# Designing a nanobody against an LprI family protein

The target is a lysozyme inhibitor LprI family protein from Pseudomonadaceae.

Target sequence: MNTKEKTSIALLILALPLLGQATENPCTEIKVSQHVAQCAKYRKDKSDTLLNLTYKNTFEKIKIQYINHSKLSRQYTETLKTAQRAWLRLRDADCKLEAFQIEETAEAYQTTLDNCTTKLNYDRIKFLDEVTANI

Starting nanobody, numbered sequentially along the chain: QVQLQESGGGLVQAGGSLRLSCAASGTIYAYDIMGWYRQAPGKQREWVAGIDYDGDASYADFVKGRFTISRDNAKNTVFLQMNSLKPEDTAVYYCNRLYGGSVGGTDPWGKGTQVTVSS

In silico complex, binder last:
Amino acid sequence: MNTKEKTSIALLILALPLLGQATENPCTEIKVSQHVAQCAKYRKDKSDTLLNLTYKNTFEKIKIQYINHSKLSRQYTETLKTAQRAWLRLRDADCKLEAFQIEETAEAYQTTLDNCTTKLNYDRIKFLDEVTANI
Amino acid sequence: QVQLQESGGGLVQAGGSLRLSCAASGTIYAYDIMGWYRQAPGKQREWVAGIDYDGDASYADFVKGRFTISRDNAKNTVFLQMNSLKPEDTAVYYCNRLYGGSVGGTDPWGKGTQVTVSS
Repeated sequence: MNTKEKTSIALLILALPLLGQATENPCTEIKVSQHVAQCAKYRKDKSDTLLNLTYKNTFEKIKIQYINHSKLSRQYTETLKTAQRAWLRLRDADCKLEAFQIEETAEAYQTTLDNCTTKLNYDRIKFLDEVTANI
Repeated sequence: QVQLQESGGGLVQAGGSLRLSCAASGTIYAYDIMGWYRQAPGKQREWVAGIDYDGDASYADFVKGRFTISRDNAKNTVFLQMNSLKPEDTAVYYCNRLYGGSVGGTDPWGKGTQVTVSS
């Protein structure tokens, strides 16, 4: 006796929550100046994220390596903080200097700042990695 | 840029306490310093306290021992516990990023929160 009962399971489609999704990469297709600006901002935001991670990792490496030397650990981490904050001021001043001749209301102004910031961020990431490479 | 919203101000008698809150939208980086500032009528805005991501705090001399800055990194929020309040603490209080520790905040100023200390 062959009775095939097909039970249709009604799947309740739940609306997916609108979470903060990762930004689409605007650098994959550049046809107009707005795409250039969007790509520059995307690269700058990515470089800022990587710089932040690199700084955190550098800070934690020092704390772990000097776990039994609390005074020296404090001196080293205070030096790192001081250096990073001085560098941040220099980065932004240098990028404003690079963009000085561009009208601040022009799209190219922010694009120039974003490209400059990205370049200096990657230089800083390399520096931080090198400073603590052997600890 | 980071958007900042201050709250927790009010009217309090001299010797009283208030706790201010600063909610931040957007990313606060681990090398940023978050600061509290105040501005009394007819005076320049002045730095009050700063705290880094690791919780290291610093204070202006006029508030040391009375105020405590703290932060909740998970909630992206900074606090100012103000004890032993004096009439001269009457001001609008603002939070902002302390850009490299040398100048005022680096983001647009919020509306602030009014603190009024009656004698």

All structures, and all judgments of whether a change strengthens or weakens binding, are computed rather than measured.

## Step 1: Y31N and D54S

What happens with smaller polar residues in the binder's CDR1 and CDR2 loops? Predicted binding is far weaker, with no reliable bound structure. Tyr31 lies against target Leu51, Asn52, Tyr55, Gln84 and Leu88, a patch that asparagine probably cannot fill. Asp54, which meets target Phe59 and Lys63, changes too, so neither effect is isolated.

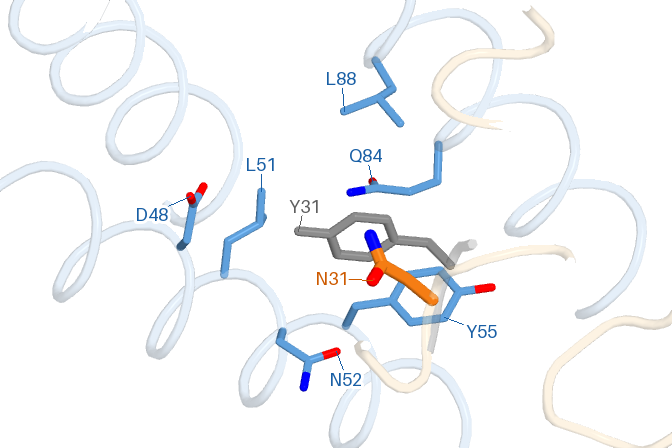
Y31N overlaid on the earlier pose near target Leu51, Tyr55 and Leu88, with the old side chain gray, the new one orange and target residues blue. In every panel, a dashed line is a polar contact in that particular model; the description keeps to bonds found in a majority of the models.

## Step 2: I33E and S102T

How does an acid in CDR1 fare alongside threonine in CDR3? The pair ranks far worse, and its placement is uncertain. Ile33 rests on target Arg85, while Ser102 only grazes target Arg89. Glutamate complements arginine's charge, but a nonpolar contact may matter more here.

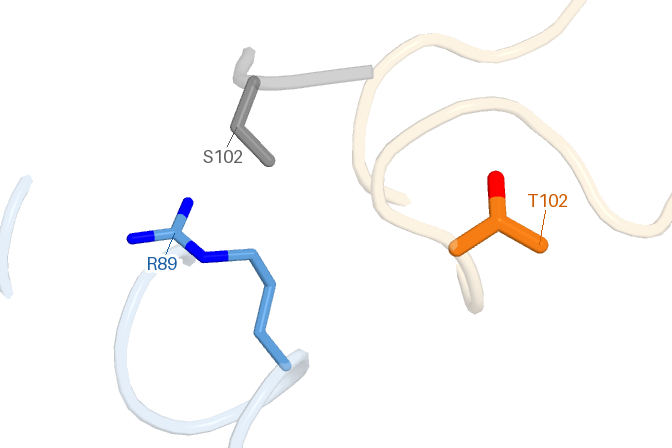
S102T overlaid on the earlier pose beside target Arg89.

## Step 3: D54N and G100T

What if CDR2 trades an acid for an amide and a CDR3 glycine becomes threonine? The result is a large predicted loss, without a dependable pose. Asp54 pairs with target Lys63, and Gly100's backbone hydrogen-bonds to target Arg89. Branched threonine may restrict that backbone, though either replacement could be responsible.

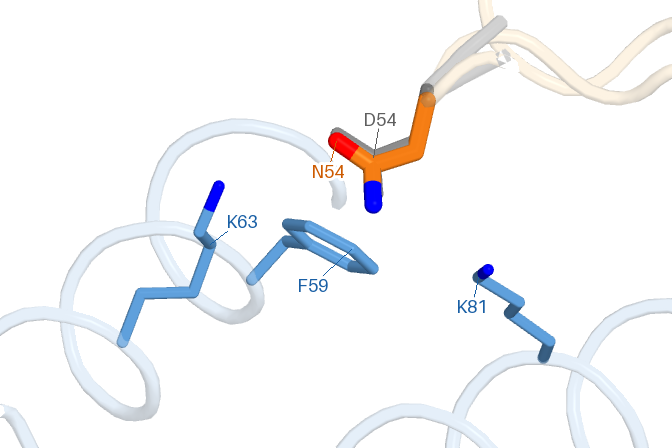
D54N overlaid on the earlier pose near target Phe59, Lys63 and Lys81.

## Step 4: Y31I and Y99M

Can nonaromatic hydrophobic residues stand in for tyrosines in CDR1 and CDR3? The variant ranks worse and cannot be placed reliably. Both tyrosines touch target Leu88, and Tyr99 hydrogen-bonds to target Asp92. Their flat rings or hydroxyls may supply what hydrophobicity alone cannot.

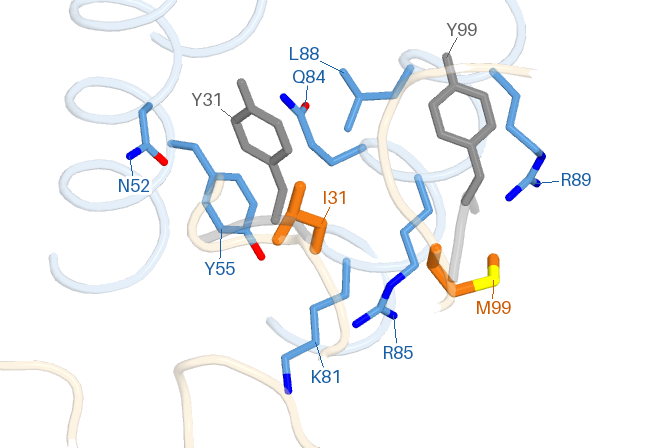
Y31I and Y99M with target Tyr55, Arg85, Leu88 and Arg89.

## Step 5: A30V, D52L and D54T

What comes of enlarging a CDR1 alanine while neutralizing two CDR2 acids? Predicted binding is much weaker, and the pose is unresolved. Ala30 sits against target Tyr55 and Lys56, where valine may be crowded. Leucine also cannot reproduce Asp52's salt bridge to target Lys81, while threonine's part is unclear.

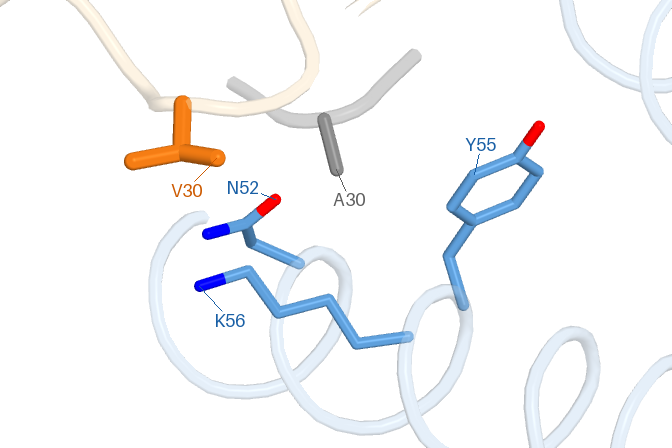
A30V overlaid on the earlier pose near target Asn52, Tyr55 and Lys56.

## Step 6: I33D and D52W

Does aspartate in CDR1 combine well with tryptophan in CDR2? Together they are predicted to be very harmful, leaving no trustworthy pose. The variant gives up both the nonpolar side chain on target Arg85 and an acid paired with target Lys81, and either could explain the loss.

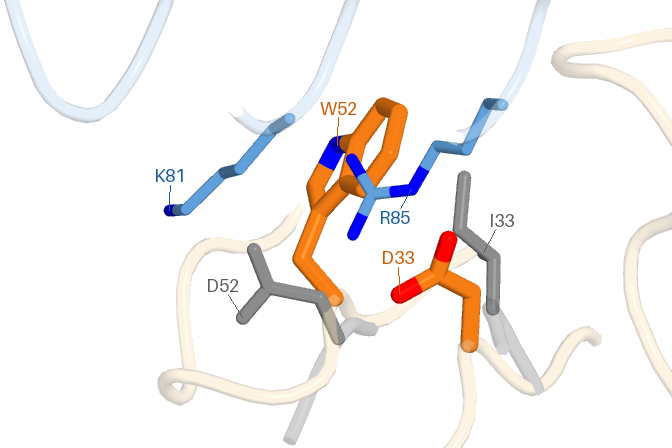
D52W and I33D overlaid on the earlier pose near target Lys81 and Arg85.

## Step 7: D54F, G104R and G105P

How does a ring in CDR2 fare with arginine and proline in CDR3? This design ranks far worse, with no convincing bound arrangement. Asp54 adjoins target Phe59 and Lys63, whereas neither glycine touches the target consistently. Proline might reshape the loop, but the contacts do not identify a cause.

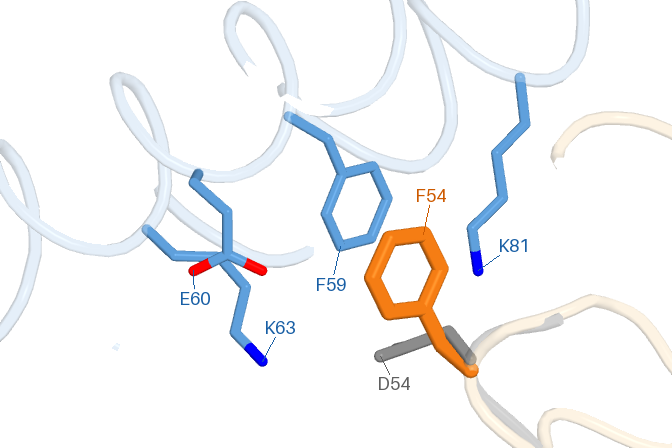
D54F overlaid on the earlier pose near target Phe59, Glu60 and Lys63.

## Step 8: Y29L, D32W and Y99L

What if leucines replace tyrosines in CDR1 and CDR3, and Asp32 becomes tryptophan? A large predicted loss follows, and the binder's position is unclear. Tyr29 leans on target Asp48 and Asn52, and Asp32 brushes target Arg85. Lost ring contacts, added bulk or the removal of Tyr99's hydrogen bond to target Asp92 could each contribute.

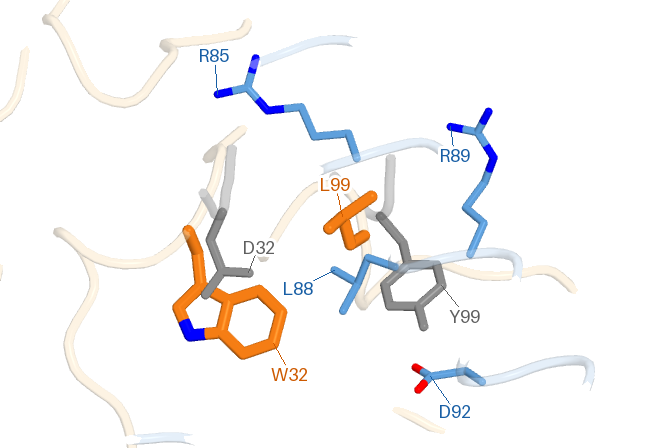
Y99L and D32W overlaid on the earlier pose near target Arg85, Leu88 and Asp92.

## Step 9: D54F and V103L

What does phenylalanine at 54 do alongside a conservative CDR3 replacement? Predicted binding is far weaker, with no settled pose, so the starting design remains the running best. Val103 has no lasting target contact, which casts suspicion on the ring introduced near target Phe59, though Leu103 could act through loop shape.

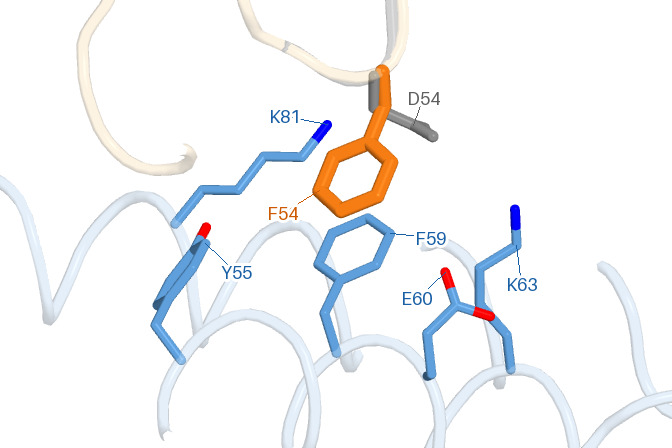
D54F overlaid on the earlier pose near target Tyr55, Phe59 and Lys81.

## Step 10: Y53F and D54W

How do neighboring phenylalanine and tryptophan suit CDR2? They bring a predicted gain, and both carry forward into the new running best. Phe53 keeps the tyrosine's contact with target Lys56. Trp54 gives up the salt bridge to target Lys63, but lies against target Tyr55, Phe59 and Lys81 and hydrogen-bonds to target Glu60.

Tryptophan's broad ring suits aromatic neighbors and lysine's hydrocarbon stem, which plausibly outweighs the lost charge pair. Phe53 may also contribute.

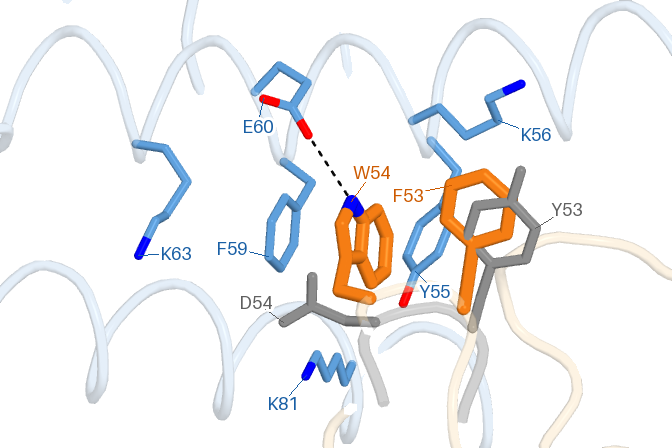
D54W and Y53F with target Tyr55, Lys56, Phe59, Glu60 and Lys81.

## Step 11: Y31R, Y99F and G100N

What follows from arginine in CDR1 with phenylalanine and asparagine in CDR3? The design ranks far worse than the running best and lacks a reliable pose. Arginine brings charge to Tyr31's partly nonpolar site, and phenylalanine lacks the hydroxyl that probably links Tyr99 to target Arg91 and Asp92. Gly100's light contacts say little about asparagine's role.

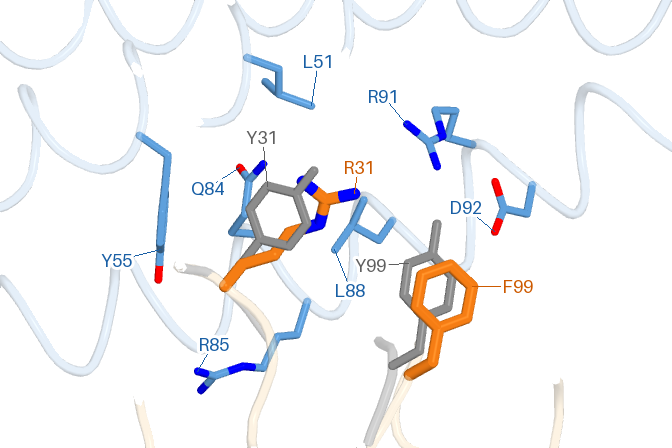
Y31R and Y99F overlaid on the earlier pose near target Tyr55, Leu88, Arg91 and Asp92.

## Step 12: I33E and G100E

Do glutamates suit these CDR1 and CDR3 positions? They are predicted to be very harmful, and the complex is uncertain. Ile33 contacts target Arg85, and Gly100 skims target Arg85, Leu88 and Arg89. Nearby positive charges apparently do not compensate for altered packing or loop flexibility.

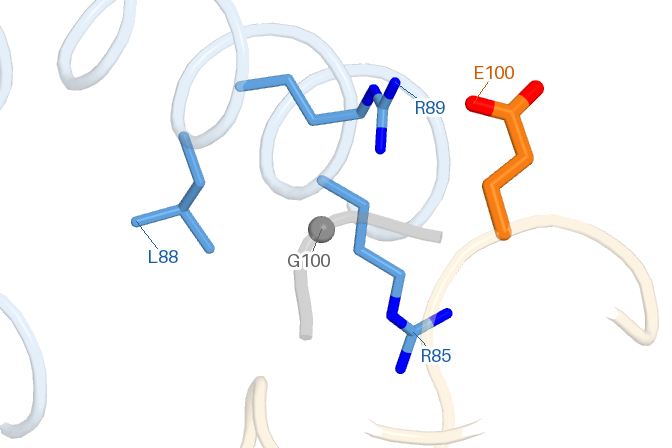
G100E overlaid on the earlier pose near target Arg85, Leu88 and Arg89.

## Step 13: Y29F, A30F and S102F

What do phenylalanines across CDR1 and CDR3 do? Predicted binding becomes much weaker, with no dependable placement. Ala30's backbone hydrogen-bonds to target Asn52, and a bulky ring might push them apart. Hydroxyls also vanish from Tyr29, beside target Asp48, and from Ser102, which hydrogen-bonds to target Arg89 in the running best.

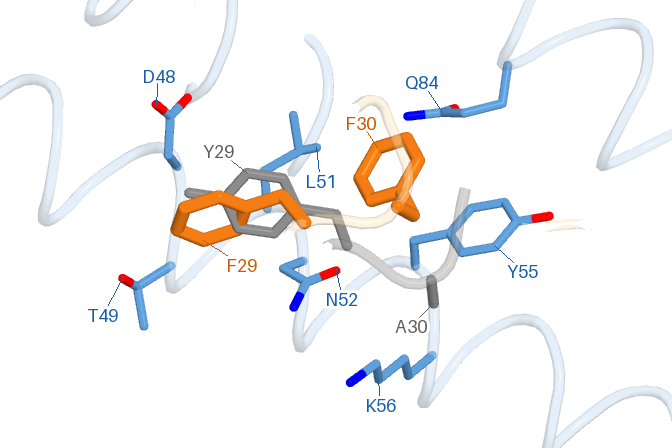
A30F and Y29F with target Asp48, Asn52, Tyr55 and Lys56.

## Step 14: Y29N and D32S

Can CDR1 take smaller polar side chains here? The predicted loss is large, and the pose is in doubt. Asp32 scarcely reaches target Arg85, so removing Tyr29's ring from target Asp48 and Asn52 seems the likelier cause, although Asp32 could help shape the loop.

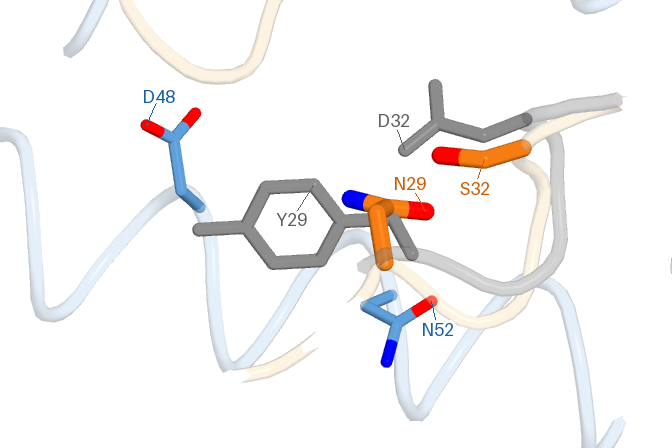
Y29N and D32S overlaid on the earlier pose near target Asp48 and Asn52.

## Step 15: W54Y and G101S

What if CDR2's tryptophan becomes tyrosine and a CDR3 glycine becomes serine? The variant ranks far worse, with no clear binding position. Tyrosine may cover target Tyr55, Phe59 and Lys81 less fully. Alternatively, Gly101, which only brushes target Arg89, may provide needed flexibility.

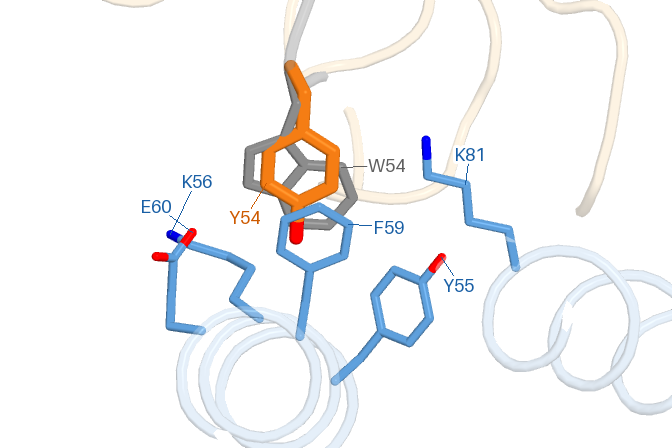
W54Y overlaid on the earlier pose near target Tyr55, Phe59, Glu60 and Lys81.

## Step 16: L98D, S102D and G104R

How does CDR3 respond to two acids and an arginine? Predicted binding is stronger, and all three replacements join the running best. Asp102 turns serine's hydrogen bond with target Arg89 into a salt bridge. Where glycine had no stable contact, Arg104 rests on target Leu88 and pairs with target Asp92, despite the like charge of target Arg91 nearby. Position 98 makes no consistent contact before or after.

Elsewhere, Tyr99 gains contact with target Arg89. The hydrogen bonds from Tyr31's backbone to target Arg85 and from Trp54 to target Glu60 disappear, as does Asp56's salt bridge to target Arg74. The new charge pairs plausibly outweigh these losses, though no replacement is isolated. G104R also appears in step 7's loss, so its context evidently matters.

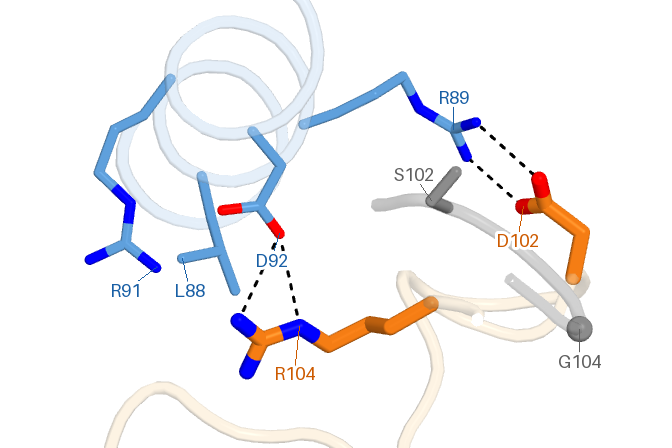
G104R and S102D near target Leu88, Arg89, Arg91 and Asp92, with the old binder overlaid on the new pose.

## Step 17: W54F and R104G

What happens with a smaller ring in CDR2 and glycine restored in CDR3? There is a large predicted loss, so the running best stands. Phe54 still touches target Tyr55, Phe59 and Lys81, but Gly104 loses arginine's contacts with target Leu88 and Asp92. This suggests that Arg104 matters, although the smaller ring may also pack less well.

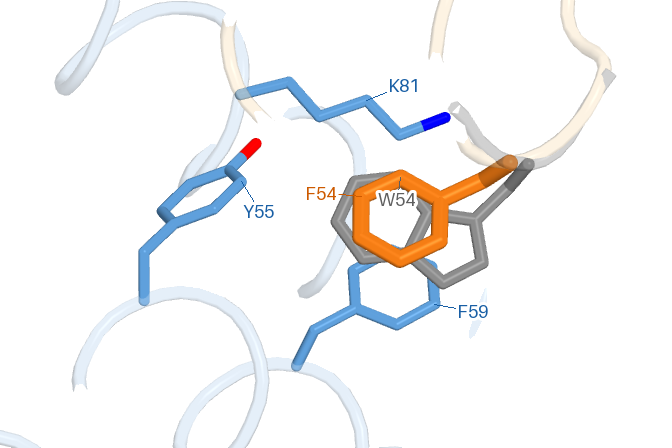
W54F near target Tyr55, Phe59 and Lys81, with the old binder overlaid on the new pose.

## What this target wants from a binder

The best design comes from step 16, carries Y53F, D54W, L98D, S102D and G104R, and ranks far better than the start.

Final sequence: QVQLQESGGGLVQAGGSLRLSCAASGTIYAYDIMGWYRQAPGKQREWVAGIDFWGDASYADFVKGRFTISRDNAKNTVFLQMNSLKPEDTAVYYCNRDYGGDVRGTDPWGKGTQVTVSS

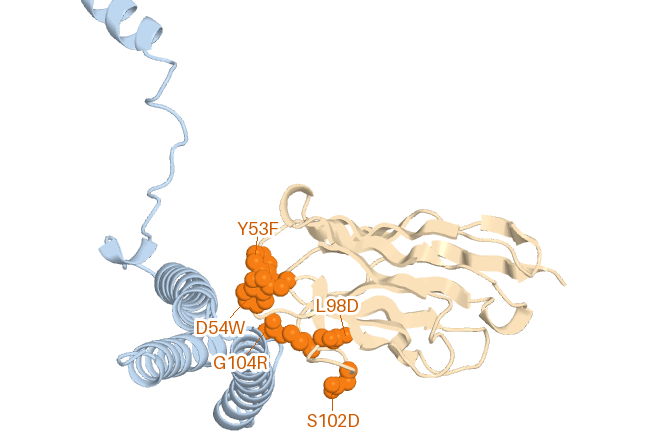
The final complex, with the target pale blue, the binder pale orange and the side chains that differ from the start as orange spheres.

In CDR1, the predictions favor keeping Tyr29 against target Asp48 and Asn52, and Tyr31 in the helical patch around target Leu51, Tyr55 and Leu88. Beside them, they favor a small Ala30 and a nonpolar Ile33 on target Arg85.

In CDR2, they favor an acid at 52 facing target Lys81, which binder Asp56 also pairs with, an aromatic ring at 53 on target Lys56, and tryptophan at 54 across target Tyr55, Phe59 and Lys81. In CDR3, they favor Tyr99 bonded to target Asp92, along with matched charges: Asp102 for target Arg89 and Arg104 for target Asp92.

The predictions argue against replacing the tyrosines at 29, 31 and 99, enlarging Ala30 or Gly100, putting acids at 33 or hydrophobic residues at 52, and using smaller rings at 54. Because every step combines replacements, these preferences for individual positions remain inferences.